# Side-chain substitutions in a minibinder against endoribonuclease YbeY

The target, endoribonuclease YbeY: MDLELYDQTTTGAQPEQLQLIRDLIDLAGQTLKLRDDTEVSVTLMNNDAIQKINEQYRGVDRPTDVISFAMHDDDEDDLIVMDPEMAAEMPLNLGDIMISVDKVSEQAAFLNHSEARELGYLVVHGFLHLNGYDHLQPADETEMFTLQRQILDAYGLEK

The starting binder, 88 residues long: GELSRRALYALVILQQKIKRAKWRHPDLKVRGVRVEELGDTVTFTVYFEDAEENTLEELLEALERAFRKTGYDVEVRLRNGRIEVKAQ

Predicted complex (target, then binder):
């Protein structure tokens, strides 16, 4: 995976948190058999920042734990649309995963989980959403959660 | 005329990185893009509305990283609050 990692947190993310994200994105990409040059970004932020994004793009004026923006989402402001030949030559760009580190801490404390376990869960959850997995139907939910567990267990992030 | 394949590739990368930057920085607004052709060289100039310097530096770094990976002769610069992409 070709990861762009952004730290927009007030106090700065810990080095081990950044390394966890890198490792999990690489492992998730391998699990899904994505090409090595597939692009994704992860942005860490606080509740205030993700609340503003959530309001602007989803119409919900409250913080959330994770927001995923898929690159292929339609945007009529695009200057050009890639033709099939150019699309085949370029790396696949999945989009962005935005995570509130405040929600990581809150949810880890509430669930009696480590912050590493909670951060890893949100990263993998957002990554699977960018790859077209969802949990709207029971069968889809089972498939997505099975993959999430597989990836987290393979890395060694247990309950 | 029509843009070269290299210039179109550069424009796609520029568009993708701007789109991602706008998600991370909801106040970032693009005012326009100017395209200049001189011989085989194409220059894209991106104009922003009151963008913060740190935001433009972040975008510049993302563009530099992306163009370095392509192997194309593409230069990117931040000048006077504008991003210039020169494909040769």
């Amino acid at each position: 995976m070709d990861l762009e990692l952004y730290d927009q947190t007030t106090t700065g993310a810990q080095p081990e948190q950044l390394q966890l994200i890198r490792d999990l994105i690489d492992l998730a990409g391998q699990t899904l058999k994505l090409r090595d040059d597939t692009e994704v970004s992860v942005t860490l932020m606080n509740n205030d920042a993700i609340q503003k994004i959530n309001e602007q793009y989803r119409g919900v004026d409250r913080p959330t734990d994770v927001i995923s923006f898929a690159m292929h989402d339609d945007d009529e402001d695009d200057l050009i649309v890639m033709d099939p030949e150019m699309a085949a030559e370029m790396p696949l760009n999945l989009g962005d995963i935005m995570i509130s580190v405040d929600k990581v801490s809150e949810q880890a404390a509430f669930l009696n989980h480590s912050e590493a376990r909670e951060l890893g869960y949100l990263v993998v959850h957002g990554f699977l959403h960018l790859n077209g997995y969802d949990h709207l139907q029971p069968a889809d939910e089972t498939e997505m959660f099975t993959l999430q567990r597989q990836i987290l267990d393979a890395y060694g992030l247990e309950k | 005329g029509e843009l070269s394949r290299r210039a179109l590739y550069a424009l796609v990368i520029l568009q993708q990185k701007i789109k991602r930057a706008k998600w991370r920085h909801p106040d970032l607004k693009v005012r326009g893009v100017r395209v200049e052709e001189l011989g085989d060289t194409v220059t894209f100039t991106v104009y922003f509305e009151d963008a913060e310097e740190n935001t433009l530096e972040e975008l510049l770094e993302a563009l530099e990283r992306a163009f370095r990976k392509t192997g194309y002769d593409v230069e990117v610069r931040l000048r006077n609050g504008r991003i210039e992409v020169k494909a040769q």

The binder's first helix lies across a strand surface of YbeY, where acidic Glu4, Glu39 and Asp96 mingle with Tyr6, Phe69 and Met71. It also reaches a hydrophobic patch formed by the target's Ile80, Met82, Met86 and Met90. The binder's second helix meets the target's Asp2 and Tyr6.

All structures, and all judgments of whether binding rises, falls or holds, are computed rather than measured. Each variant is compared with the parent sequence, the best design up to that point.

## 1. Q15W

The Q15W variant is predicted to bind about as strongly as the parent sequence. Gln15, in the first helix, packs against the target's Asp78 and hydrogen-bonds to the backbone of Leu79 and Ile80. Tryptophan instead rests on the target's Met71, Asp77 and Ile80, perhaps offsetting the lost bonds with packing. The parent stays.

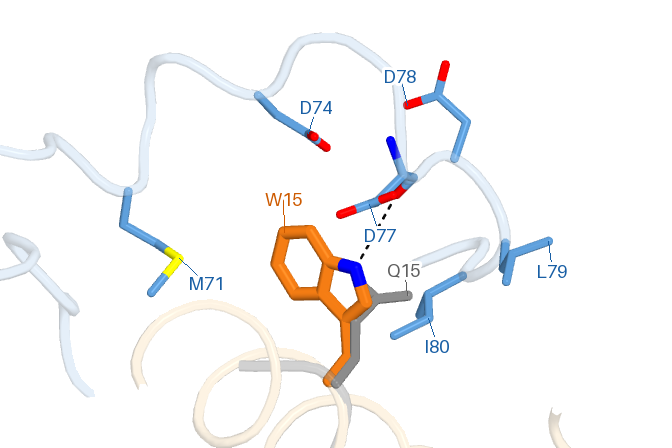
Q15W near the target's Met71 and Asp77 to Ile80, with the old side chain gray, the new orange and target residues blue. Dashes in these pictures mark polar contacts in a single prediction; the text counts only contacts that most of the models share.

## 2. R20Y

The modelled complex with R20Y is far less tight. Arg20, also in the first helix, forms salt bridges with the target's Glu4 and Glu39, hydrogen-bonds to Ser41 and touches Met71. The variant has no reliable docking arrangement, but a rigid aromatic ring plausibly fits this polar site poorly. It is discarded.

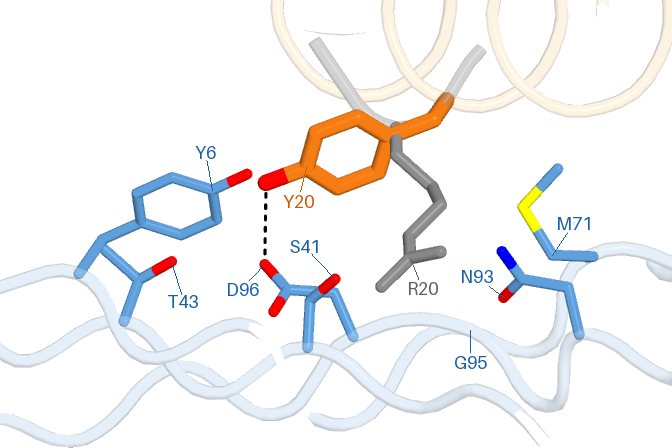
R20Y among the target's Ser41, Met71, Asn93 and Asp96.

## 3. W23K

The predicted outcome for W23K is a wash. Late in the first helix, Trp23 nestles among the target's Tyr57, Phe69, Met71, Gly95 and Asp96. Lysine keeps the Phe69 contact and forms a salt bridge with Asp96, which may compensate for its smaller surface. Tryptophan is retained.

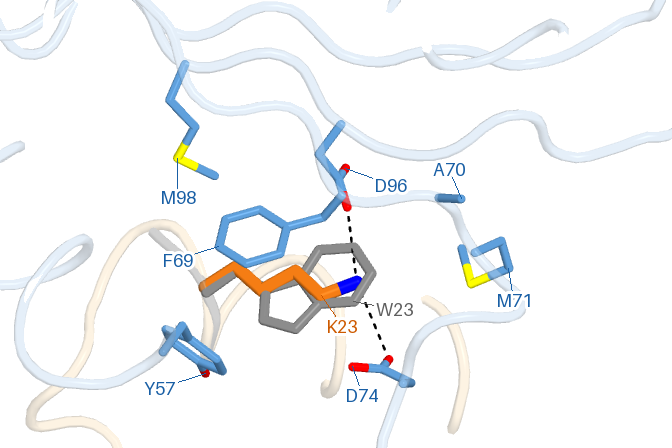
W23K beside the target's Tyr57, Phe69, Met71 and Asp96.

## 4. Q15Y, Q16F and R24K

With Q15Y, Q16F and R24K present, the binder's hold is expected to loosen sharply. Besides Gln15, these first-helix substitutions replace Gln16, which touches the target's Met71, and Arg24, which lies against Tyr6 and Thr43 and pairs with Asp96. No dependable placement emerges, and no single substitution can be blamed. All three are dropped.

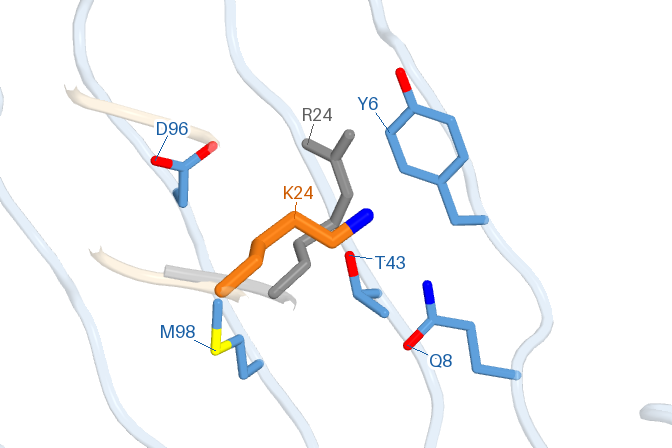
R24K near the target's Tyr6, Thr43 and Asp96.

## 5. Q15K

With Q15K, the modelled complex seems just as tightly bound. Lysine touches the target's Ile80 but loses glutamine's backbone hydrogen bonds, while the binder's Arg5 gains a salt bridge to the target's Asp83. As with tryptophan, those hydrogen bonds appear replaceable. The parent is unchanged.

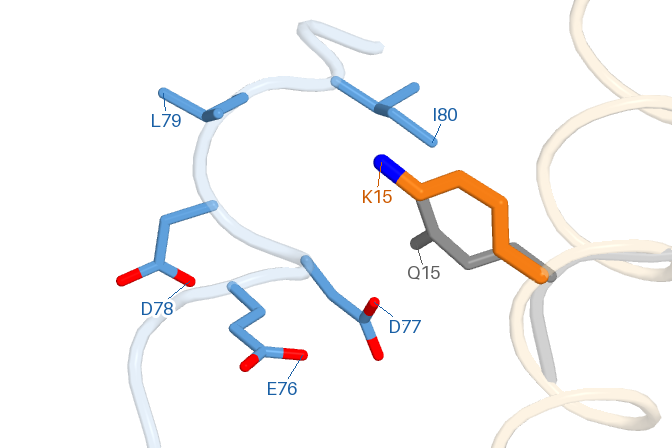
Q15K beside the target's Asp78, Leu79 and Ile80.

## 6. D27W

Calculations indicate that D27W is neutral toward complex formation. Asp27, in the loop after the first helix, pairs with the target's Lys52, whereas tryptophan finds no lasting partner. This peripheral salt bridge probably contributes little. The substitution is not adopted.

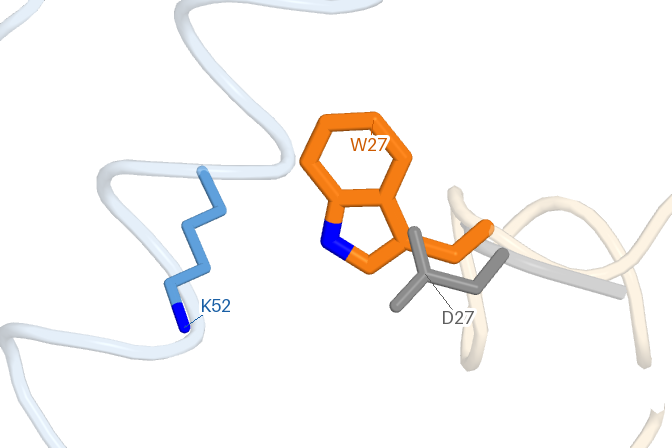
D27W and the target's Lys52.

## 7. Y9Q, Q16L and R24D

The variant combining Y9Q, Q16L and R24D is predicted to bind far less strongly. It replaces Tyr9, which rests on the target's Met90, along with Gln16 and Arg24, and cannot be placed with confidence. Aspartate at binder position 24 might repel the target's Asp96, though that effect is not isolated. The parent stands.

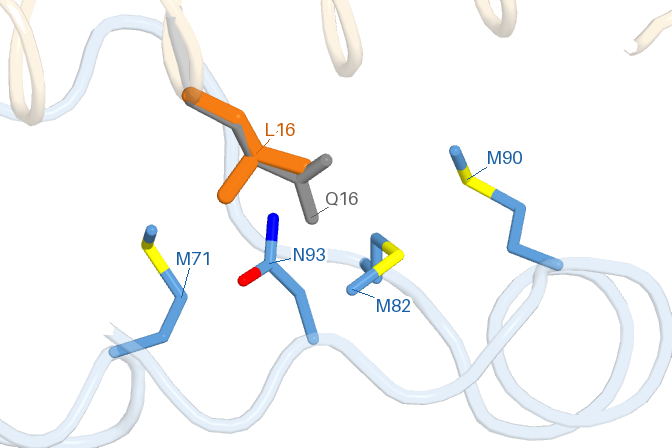
Q16L, overlaid on the parent's pose, near the target's Met71, Met90 and Asn93.

## 8. R5A

The R5A complex is computed to be about as tight as the parent's. Alanine removes a salt bridge between the start of the first helix and the target's Glu89, while the binder's Arg65 gains one with the target's Glu4. The lost pair seems dispensable, but Arg5 stays.

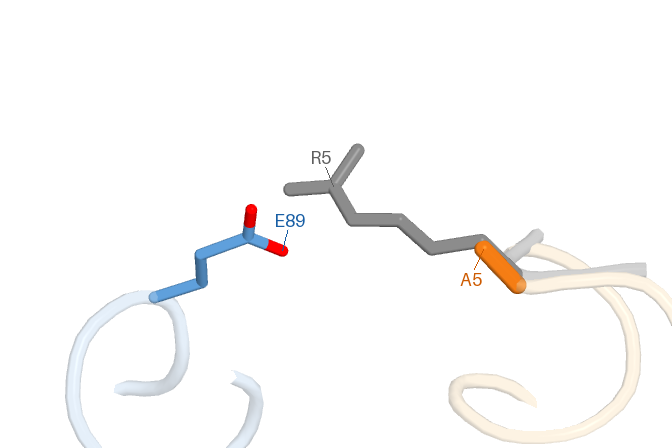
R5A and the target's Glu89.

## 9. E84A

For E84A, the prediction is neither gain nor loss. Neither glutamate nor alanine at this position in the binder's fourth strand makes persistent contact with YbeY, and shifts elsewhere apparently have little net effect. Glu84 is kept.

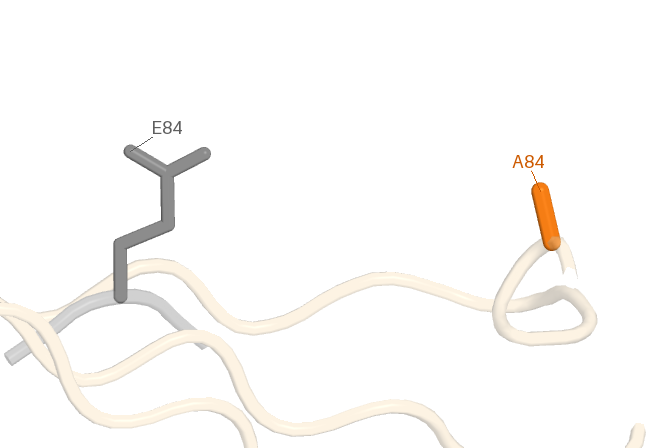
E84A, with the old binder overlaid on the new pose and no target residue close enough to draw.

## 10. L8F, Y9R and A62L

With L8F, Y9R and A62L, the binder's grip is expected to stay about the same. Phe8 extends leucine's contact with the target's Met86 to Ile80 and Met82, and Arg9 still lies on Met90. Leu62, in the second helix, meets the target's Tyr6, which alanine only grazed. However, the binder's Lys17 loses its salt bridge to Glu39, and its Arg20 loses those to Glu4 and Glu39, possibly cancelling the added packing. None is carried forward.

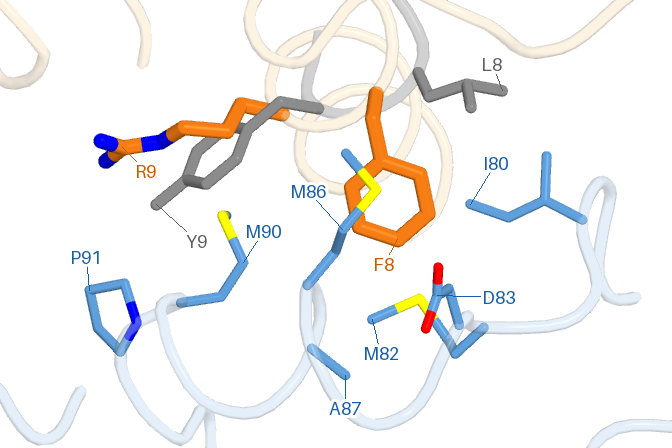
L8F and Y9R beside the target's Ile80, Met82, Met86 and Met90.

## 11. K17R

With K17R, the complex is predicted to be more tightly bound. Arginine at this first-helix position preserves lysine's salt bridges to the target's Glu4 and Glu39 and also packs against Glu4. Its broad, flat guanidinium group may suit the acidic pair better. Nearby, the binder's Arg20 trades the target's Glu39 for a hydrogen bond to Asn93. This variant becomes the parent sequence.

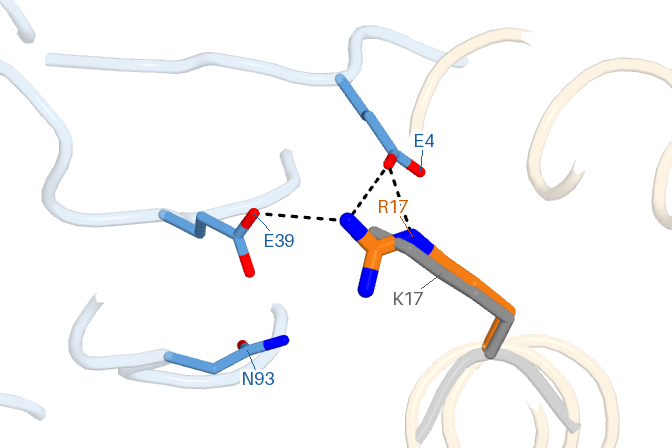
K17R with the target's Glu4, Glu39 and Asn93.

## 12. R20Q

Calculations indicate that R20Q strongly favors complex formation. Glutamine gives up the salt bridge to the target's Glu4, keeps the Ser41, Asn93 and Met71 contacts, and adds a hydrogen bond and packing with Asp96. The binder's Arg24 pairs with Asp96 and reaches Met98, although its Arg17 releases Glu4.

A compact amide, able to donate and accept hydrogen bonds, probably fits here better than the bulkier arginine or tyrosine. R20Q joins K17R in the parent sequence.

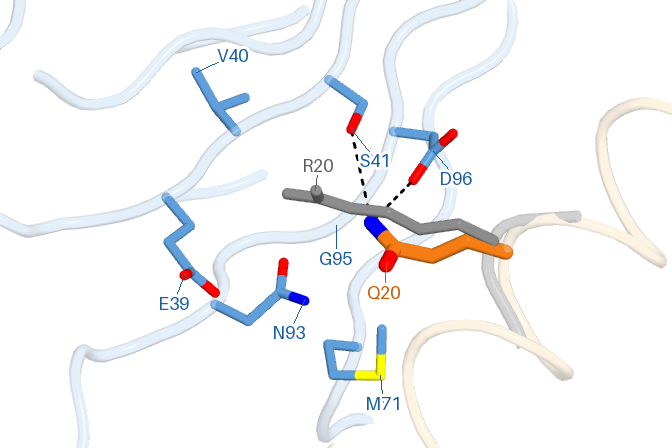
R20Q among the target's Ser41, Met71, Asn93 and Asp96.

## 13. V46A

The V46A variant seems, by calculation, to bind about as strongly as its parent. Neither side chain at this position in the binder's second strand engages YbeY steadily, consistent with the lack of effect. The parent keeps valine.

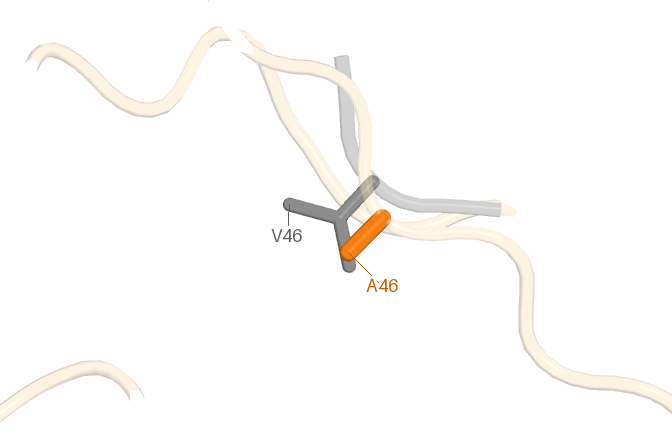
V46A, with no target residue near enough to show.

## 14. Q20R, Y47F and E61R

The complex carrying Q20R, Y47F and E61R is predicted to be much less tight. Arg20 regains the target's Glu4 but lacks glutamine's Asp96 contacts, and the binder's Arg24 loses Asp96 and Met98. Binder positions 47 (second strand) and 61 (second helix) have no stable target contact before or after. Reversing R20Q is the likeliest cause, though the other substitutions may contribute. The variant is rejected.

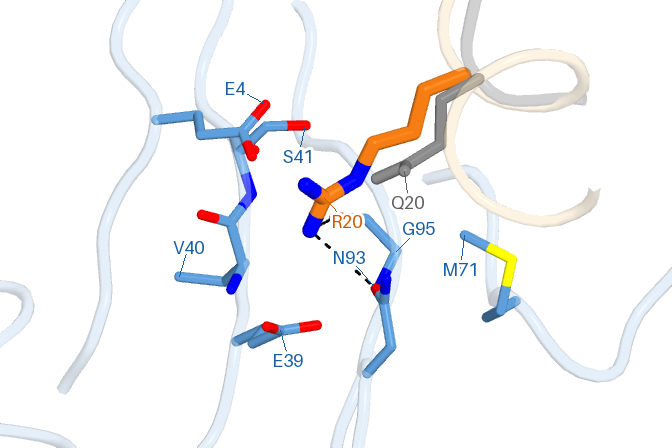
Q20R near the target's Glu4, Ser41, Met71 and Asn93.

## 15. L8R, Y9R and V46A

The predicted outcome for L8R, Y9R and V46A together is a gain. Arg8 preserves leucine's packing on the target's Ile80 and Met86. Arg9 preserves tyrosine's on Met86 and Met90 and adds a salt bridge to Glu89, while Ala46 stays clear of the interface.

Arginine's hydrocarbon stem can cover methionine while its tip reaches an acid. Since V46A alone is neutral, the arginines probably supply the gain, but their shares are unresolved. All three are kept.

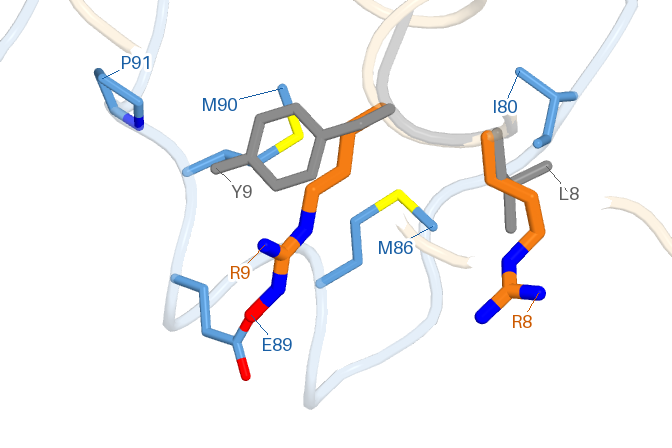
L8R and Y9R against the target's Ile80, Met86, Glu89 and Met90.

## What YbeY asks of a binder

The best design carries L8R, Y9R, K17R, R20Q and V46A, and is predicted to bind far better than the starting binder.

Its sequence: GELSRRARRALVILQQRIKQAKWRHPDLKVRGVRVEELGDTVTFTAYFEDAEENTLEELLEALERAFRKTGYDVEVRLRNGRIEVKAQ

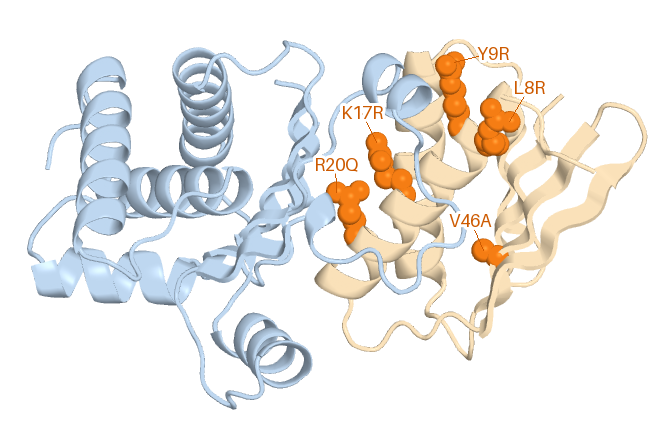
The final complex, with the target pale blue, the binder pale orange and side chains that differ from the start as orange spheres.

The binder's first helix carries most of the interface. The predictions most clearly favor glutamine at position 20, hydrogen-bonding to the target's Ser41, Asn93 and Asp96. They also favor arginine at 17, facing the target's Glu39, and arginines at 8 and 9 together, spanning its methionine patch and Glu89.

Gln16 and Arg24 are worth preserving, with the caveat that both poorly scoring variants replacing them also carry a third substitution. Binder positions 5, 15, 23 and 27 tolerate the replacements tried. Above all, the predictions argue against tyrosine or arginine at position 20, where fit appears to matter more than a positive charge opposite an acidic surface.